Researcher: The target is a CDGSH-type iron-binding zinc finger domain protein from Patiria miniata, with this sequence: MAVSDQAKERLCPAVSQYGPANVRDLEPGKKMKWCTCGLSKTQPWCDGAHKGTGFKSLKWIVPEKPQSVYSICMCKHTQNPPFCDATHTNLPAAVEQTQTSCPGRSDHHMRACPKLCTKCGWVPDF

The starting design is a 64-residue minibinder: QSLKEMKKEFKEMLDILENEYPQDSDIVINMIIDLKYMIRQIEKGENLSPSQLETRRKIIKFLQ

The predicted pose of the binder on its target:
Amino acid sequence: MAVSDQAKERLCPAVSQYGPANVRDLEPGKKMKWCTCGLSKTQPWCDGAHKGTGFKSLKWIVPEKPQSVYSICMCKHTQNPPFCDATHTNLPAAVEQTQTSCPGRSDHHMRACPKLCTKCGWVPDF
Amino acid sequence: QSLKEMKKEFKEMLDILENEYPQDSDIVINMIIDLKYMIRQIEKGENLSPSQLETRRKIIKFLQ
């Protein structure tokens, strides 16, 4: 997506970790579902936590000759999903600023978004 | 330190990590990923973020 197209609403995921999950010994041909929302309890893979958020998991088929290790994105902001591209190294200050200045910040305590704020990626702590 | 000097430093650190450390170590894998990205950013003429400068400091310490 070009920067000008980002004026359209785009859902902001939660960051589950600032760095990849290094996944080993994946079975050739296996269908993996990458968590896009950041809420899964089985990261980096989907466990259904995205339901009701507007996020959808990303399907990925393990190649027939798989790499020994895949570095799978945990920050959820990669530009080459589901793979880590080191975007996480740029994120901590940007995420903090986005959540601090979120226009929906007053609604974070209203329980209107029980799983996460999709405008800034804030996850309820209650 | 100039971006040109940091790029040279990162390439040297990358060479050390790729040739002298276990390639199946998560710590080593992650540092290699981060260095490659920061080198590409410098090649595009982009500045490093504070978080990336902290990553640089951690890698320097690891290689001591």
């Amino acid at each position: 997506m070009a920067v000008s197209d980002q004026a359209k609403e785009r859902l902001c995921p939660a960051v589950s970790q600032y760095g990849p999950a290094n996944v080993r010994d994946l079975e050739p041909g296996k269908k993996m579902k990458w968590c896009t929302c950041g809420l899964s309890k089985t990261q980096p893979w989907c466990d259904g936590a995205h339901k009701g958020t507007g996020f959808k998991s990303l399907k990925w088929i393990v190649p027939e000759k798989p790499q020994s290790v895949y570095s799978i994105c945990m920050c959820k902001h990669t530009q080459n999903p589901p793979f880590c591209d080191a975007t996480h190294t740029n994120l901590p200050a940007a995420v903090e600023q986005t959540q601090t200045s979120c226009p929906g910040r007053s609604d974070h305590h209203m329980r209107a978004c029980p799983k996460l704020c999709t405008k800034c990626g804030w996850v309820p702590d209650f | 330190q100039s971006l040109k000097e940091m790029k040279k430093e990162f390439k040297e650190m990358l060479d050390i990590l790729e040739n002298e450390y276990p390639q199946d170590s998560d710590i080593v894998i992650n540092m290699i990923i981060d260095l490659k990205y920061m080198i590409r950013q410098i090649e595009k003429g982009e500045n490093l973020s504070p978080s990336q400068l902290e990553t640089r400091r951690k890698i320097i310490k690891f290689l001591q």

Where does it sit?

Modeller: Every structure and binding outcome here is a computed prediction, with no assay behind it. The binder's second helix spans two target patches. At one end, binder Asp26, Ile29 and Asn30 meet a surface formed by target Pro20 and the strand residues Asn22, Arg24 and Val69. Further along, binder Ile33, Asp34 and Tyr37 meet a loop and short helix running from target Ala86 to Pro92. Binder Ser49, in a loop, and Ser51 and Gln52, in the third helix, also reach this second patch.

Researcher: What happens to affinity when T55V is introduced into the binder?

Modeller: Predicted affinity rises sharply, and this candidate becomes the running best. Thr55, in the third helix, has no steady target contact, whereas valine packs against target Thr89. Replacing a hydroxyl with a methyl keeps the shape and plausibly offers a better partner for that threonine's methyl group. Binder Tyr37 and Gln52 also lose their hydrogen bonds to target Asn90, while gaining packing against Thr87 and Asn90 respectively.

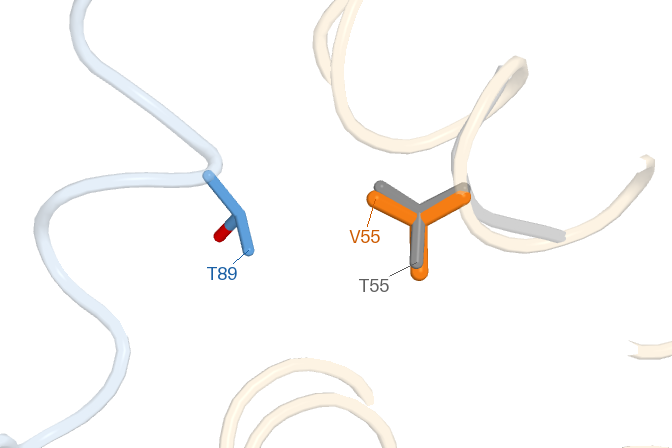
T55V beside target Thr89, with the old side chain gray, the new one orange and target residues blue. Dashes in these pictures mark polar contacts in a single prediction; only those that persist from model to model count as bonds in the text.

Researcher: Is Q52F a favourable change on top of that?

Modeller: No, it is predicted to be strongly unfavourable. Gln52 hydrogen-bonds to target Thr89 and packs against both Thr89 and Asn90. Phenylalanine has no polar group to make that bond and keeps only the Asn90 packing. Other contacts rearrange too, and binder Asp26 loses its hydrogen bond to target Asn22. A bulky ring seems ill suited to this polar spot, so Gln52 stays.

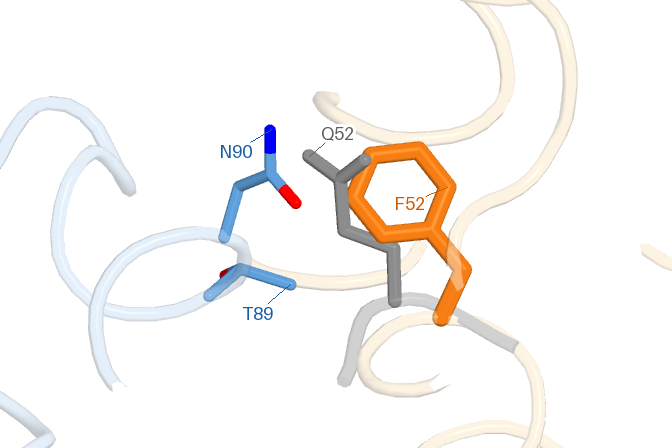
Q52F with target Thr89 and Asn90.

Researcher: If we swap in I33L, does the binder hold on any differently?

Modeller: Yes, it is predicted to hold on much better. The running best now carries T55V+I33L. In the middle of the second helix, isoleucine packs against target Ala86, while leucine packs against Cys84 instead. The two are equal in size, but leucine branches further from the backbone, which may let its nonpolar tip settle better against the target loop. Leucine is also generally more comfortable in a helix.

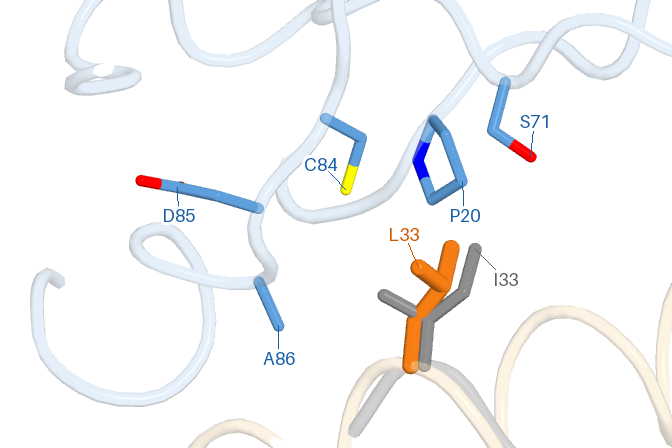
I33L among target Pro20, Ser71, Cys84, Asp85 and Ala86.

Researcher: What happens to binding if we go with Q52N?

Modeller: Modelled binding gets much weaker, so glutamine remains. Asparagine keeps the hydrogen bond to target Thr89 but, being one carbon shorter, loses the packing against Thr89 and Asn90. Binder Tyr37 gains a hydrogen bond to Asn90, yet Asp34 lets go of target His88 and Thr89, and Ser49 loses its bond to the Thr89 backbone. The amide apparently needs glutamine's reach.

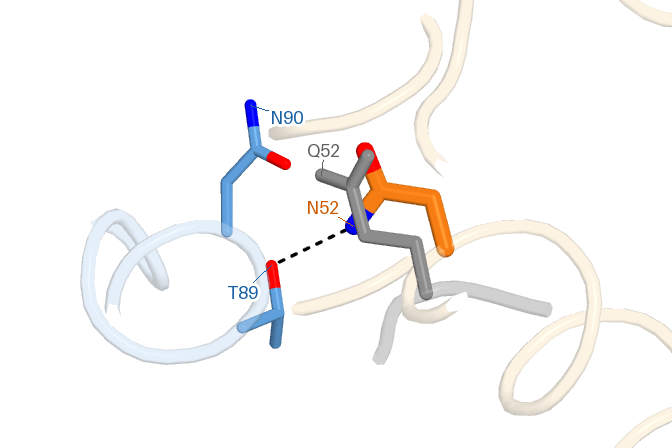
Q52N with target Thr89 and Asn90.

Researcher: Would Y37E disrupt binding?

Modeller: Yes, the predicted disruption is severe, and tyrosine is kept. In the running best, this second-helix ring lies against target Ala86, Thr87 and Asn90. With glutamate, the binder cannot be placed with confidence, so there are no new contacts to describe. Losing a broad packing surface is a likely cause, and a negative charge near target Asp85 may add to it.

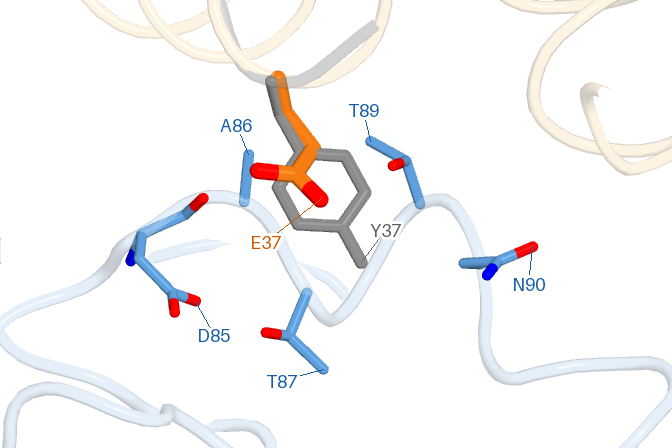
Y37E laid onto the running best's pose, with target Asp85, Ala86, Thr87, Thr89 and Asn90.

Researcher: What is the expected effect of Q52E?

Modeller: It is expected to diminish binding greatly, and is not adopted. Glutamate matches glutamine's length, but is charged and cannot donate a hydrogen bond. It gives up Thr89 and instead bonds to and packs against target Asn90. As with asparagine, binder Asp34 and Ser49 lose their holds on target His88 and Thr89, despite new contacts from Tyr37. Length alone seems insufficient.

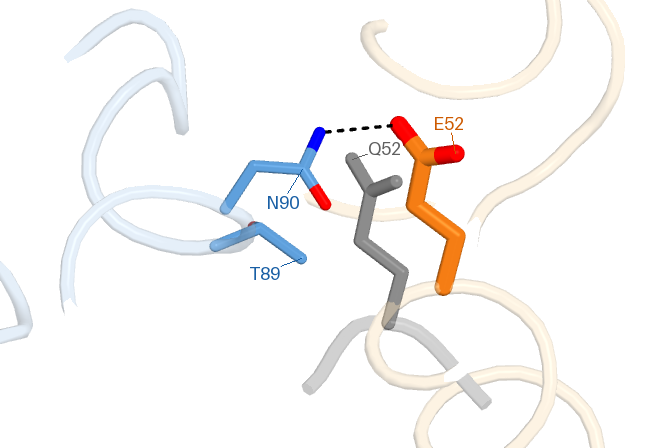
Q52E with target Thr89 and Asn90.

Researcher: How does affinity respond to I29V?

Modeller: Predicted affinity falls, so Ile29 stays. Isoleucine reaches from the second helix to pack against target Val69. Valine, one carbon smaller, loses that contact and only grazes target Asn22, Arg24 and Ser71. It is probably too short to fill this hydrophobic spot.

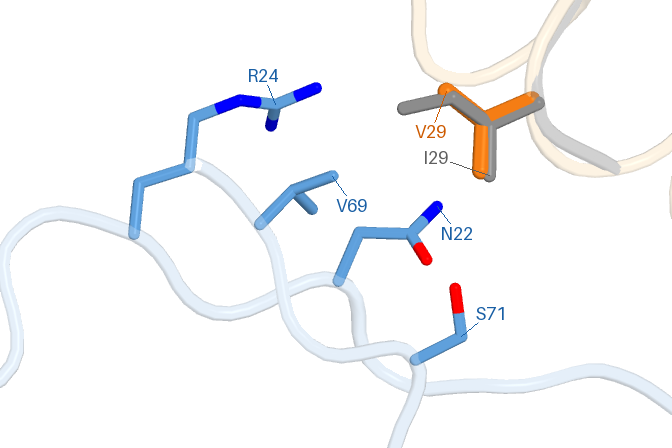
I29V among target Asn22, Arg24, Val69 and Ser71.

Researcher: Is L33W favourable?

Modeller: No, it is highly unfavourable in the prediction, and leucine remains. Leu33 rests against target Cys84, whereas the tryptophan candidate has no reliable bound arrangement. The likely explanation is that a rigid double ring needs more room than this central position offers.

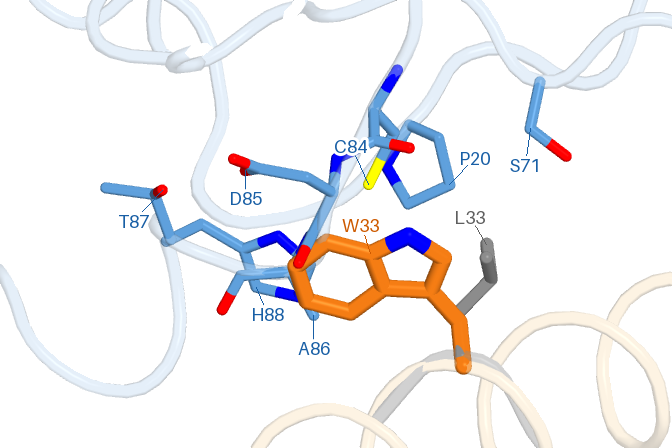
L33W laid onto the running best's pose, with target Pro20, Ser71 and Cys84 through His88.

Researcher: With D34E, does the binder hold on any differently?

Modeller: Yes, its predicted hold weakens, so aspartate stays. Asp34, in the second helix, hydrogen-bonds to target His88 and packs against Thr89. Glutamate keeps the packing but loses the bond, and binder Ser49 loses its bond to the Thr89 backbone. Binder Val55, whose contact with Thr89 is not steady in the running best, picks it up again. With the charge unchanged, the extra carbon probably carries the carboxylate out of position for His88.

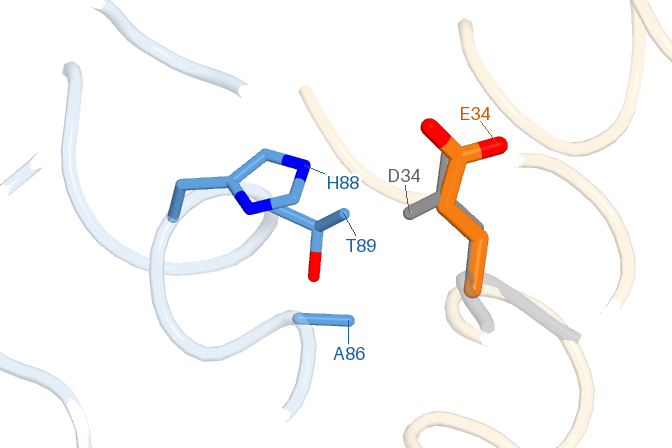
D34E with target Ala86, His88 and Thr89.

Researcher: And if we go with S25N?

Modeller: Predicted binding is roughly unchanged, and the running best keeps serine. This position lies in the loop before the second helix, and both small polar side chains only brush target Arg24. There seems to be little interaction to gain or lose.

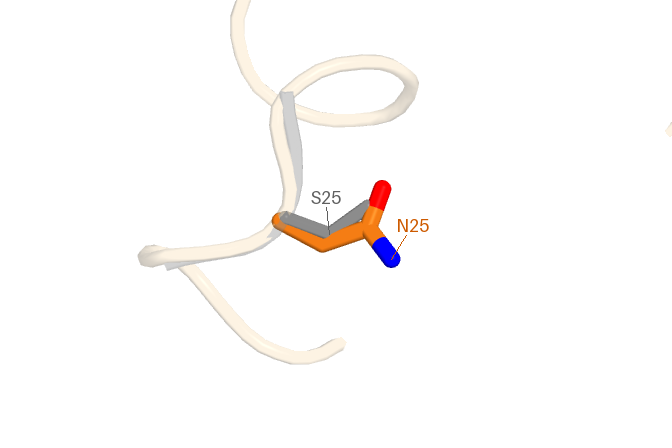
S25N, with no target residue close enough to be drawn.

Researcher: Would R40E disrupt binding?

Modeller: Yes, binding is predicted to be badly disrupted, so Arg40 is retained. This second-helix arginine makes only glancing contact with target Asp85, yet with glutamate no confident complex emerges. So slight a contact hardly explains the loss. Charges act at a distance, though, and the substitution may turn attraction to Asp85 into repulsion.

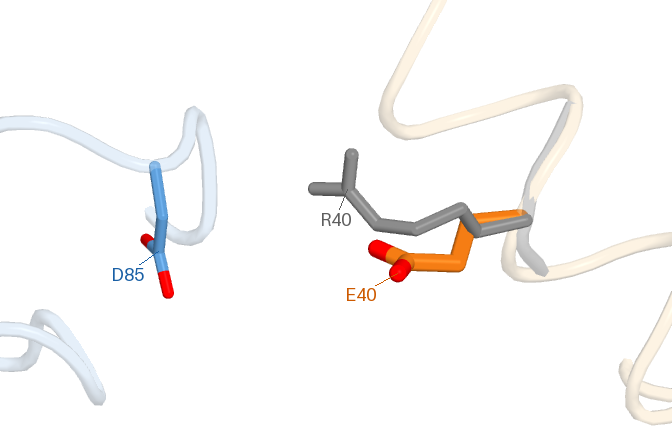
R40E laid onto the running best's pose, with target Asp85.

Researcher: What should we expect from N30L?

Modeller: It is expected to diminish binding substantially, and asparagine stays. From the second helix, Asn30 packs against target Pro20 and hydrogen-bonds to Asn22. Leucine is similar in shape and retains the packing, but cannot make the bond. That suggests the polar contact is worth more here than added hydrophobic surface.

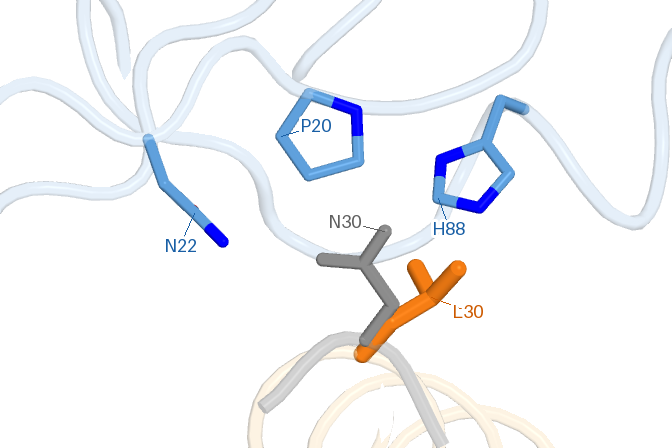
N30L with target Pro20, Asn22 and His88.

Researcher: What happens to affinity with Q52R?

Modeller: Predicted affinity falls steeply, and glutamine is kept. Arginine preserves glutamine's contacts and adds hydrogen bonds to target Asn90 and the Ala86 backbone. However, binder Asp34 trades its His88 bond and Thr89 packing for a bond to Thr89, and Tyr37 comes away from target Thr87. The long, charged side chain may be gaining its contacts at its neighbours' expense.

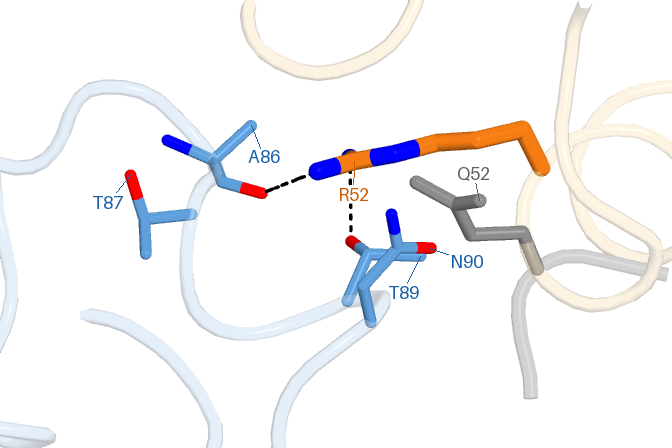
Q52R with target Ala86, Thr87, Thr89 and Asn90.

Researcher: Is L33F a favourable change?

Modeller: No, it is predicted to be very unfavourable, so Leu33 remains. Phenylalanine still packs against target Cys84 and also reaches Ser71, so the contacts alone do not explain the drop. Taken with isoleucine and tryptophan, the result suggests that this spot selects for leucine's particular shape and accommodates rings poorly.

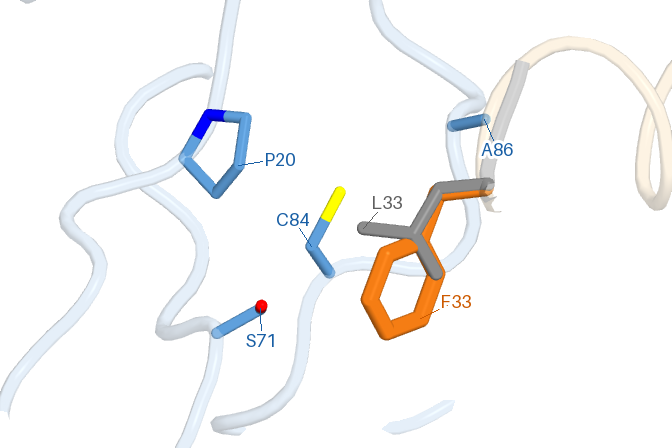
L33F among target Pro20, Ser71, Cys84 and Ala86.

Researcher: If we swap in K7R, does the hold change?

Modeller: Not really; the prediction is about the same as before, and lysine stays. Position 7 is in the binder's first helix, where neither residue has a steady target contact. Exchanging one positive side chain for another there would be expected to matter little.

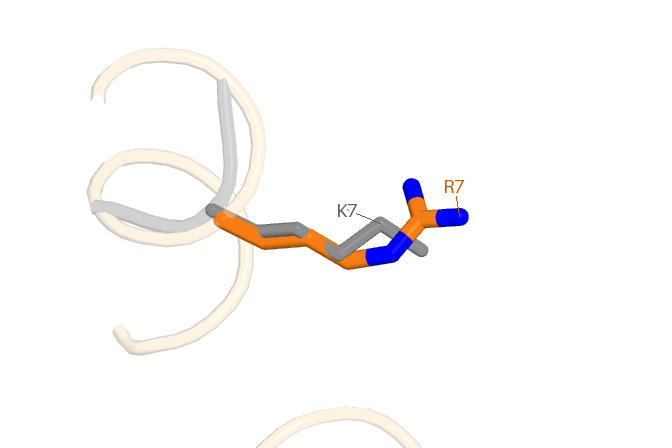
K7R, with no target residue near enough to be drawn.

Researcher: What happens to binding if we go with D26A?

Modeller: Modelled binding gets far weaker, and aspartate is retained. At the start of the second helix, Asp26 forms a salt bridge with target Arg24, and both hydrogen-bonds to and packs against Asn22. Alanine loses all of this. The binder shifts, leaving Ala26 against target Ser16, while binder Asn30 leaves Pro20 and Asp34 leaves His88 and Thr89. Asp26 appears to help anchor the whole helix.

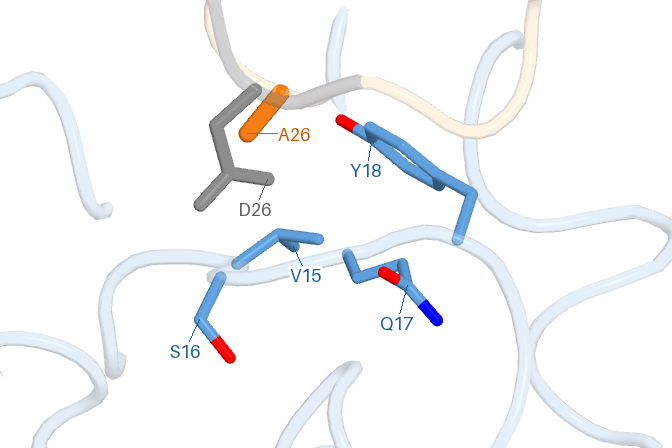
D26A with the old binder laid onto the new pose, beside target Val15, Ser16, Gln17 and Tyr18.

Researcher: Would D26W disrupt binding?

Modeller: Yes, it is predicted to disrupt it heavily, so Asp26 stays. The aspartate's contacts with target Asn22 and Arg24 give way to a complex too uncertain to read. Tryptophan has no charge to pair with Arg24, and its bulk may crowd the strand surface.

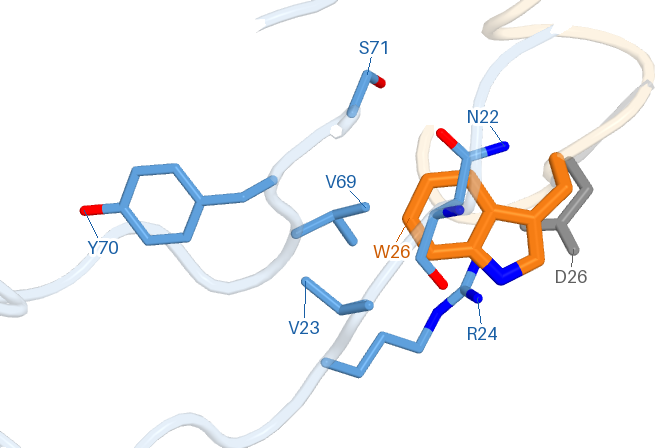
D26W laid onto the running best's pose, with target Asn22, Val23, Arg24, Val69, Tyr70 and Ser71.

Researcher: What is the expected effect of D26E?

Modeller: It is expected to diminish binding drastically, and the running best is unchanged. Glutamate retains the negative charge, yet this candidate has no dependable docked position. Considering alanine and tryptophan too, the inference is that engaging target Asn22 and Arg24 together takes both aspartate's charge and its short reach.

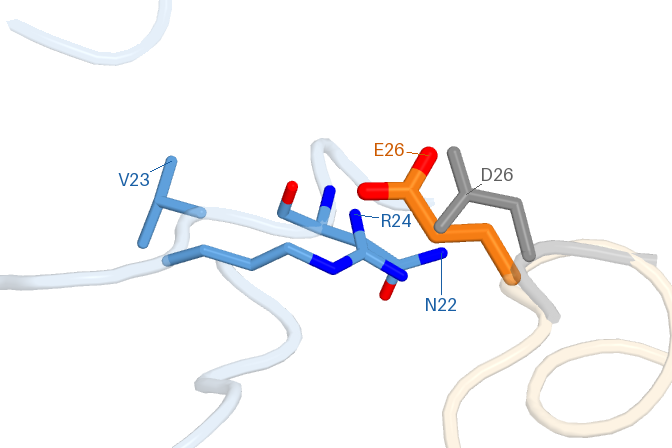
D26E laid onto the running best's pose, with target Asn22, Val23 and Arg24.

Researcher: Which design is best overall?

Modeller: It is T55V+I33L, with a confidently modelled interface and far better predicted binding than the start: QSLKEMKKEFKEMLDILENEYPQDSDIVINMILDLKYMIRQIEKGENLSPSQLEVRRKIIKFLQ

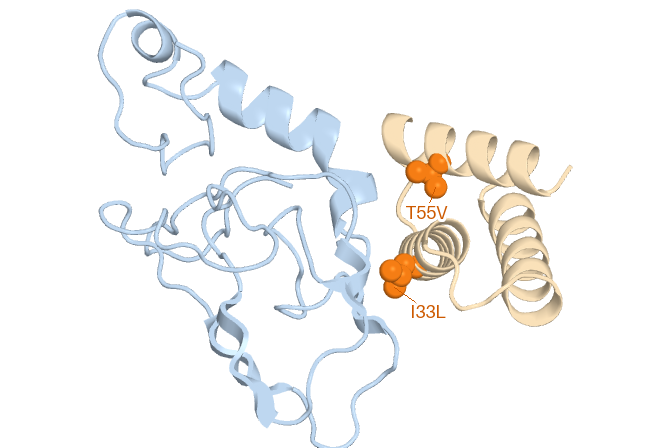
The whole final complex, with the target pale blue, the binder pale orange and the substituted side chains, Leu33 and Val55, as orange spheres.

Researcher: So what does this target want from a binder?

Modeller: The predictions favour closely fitted nonpolar side chains framed by polar ones of just the right length. Along the binder's second helix, that means Ile29 against target Val69, Leu33 against Cys84, and Tyr37 across Ala86, Thr87 and Asn90. They also favour valine over threonine at binder position 55, although its contact with target Thr89 is not steady in the final complex, so the reason is less certain.

For polar contacts, they favour binder Asp26 for target Asn22 and Arg24, Asn30 for Asn22, Asp34 for His88, and Gln52 for Thr89. Binder Asp24, Ser49 and Ser51 also touch the target, but their importance is untested. Positions 7 and 25 tolerate the conservative substitutions tried.

The predictions argue against aromatic rings at binder positions 26, 33 and 52, glutamate at 37 or 40 near target Asp85, and removing the polar groups at 26, 30 or 52. Even one carbon matters, whether added at 26 or 34 or removed at 29 or 52. Extra contacts, as with arginine at 52 or phenylalanine at 33, do not by themselves improve predicted binding.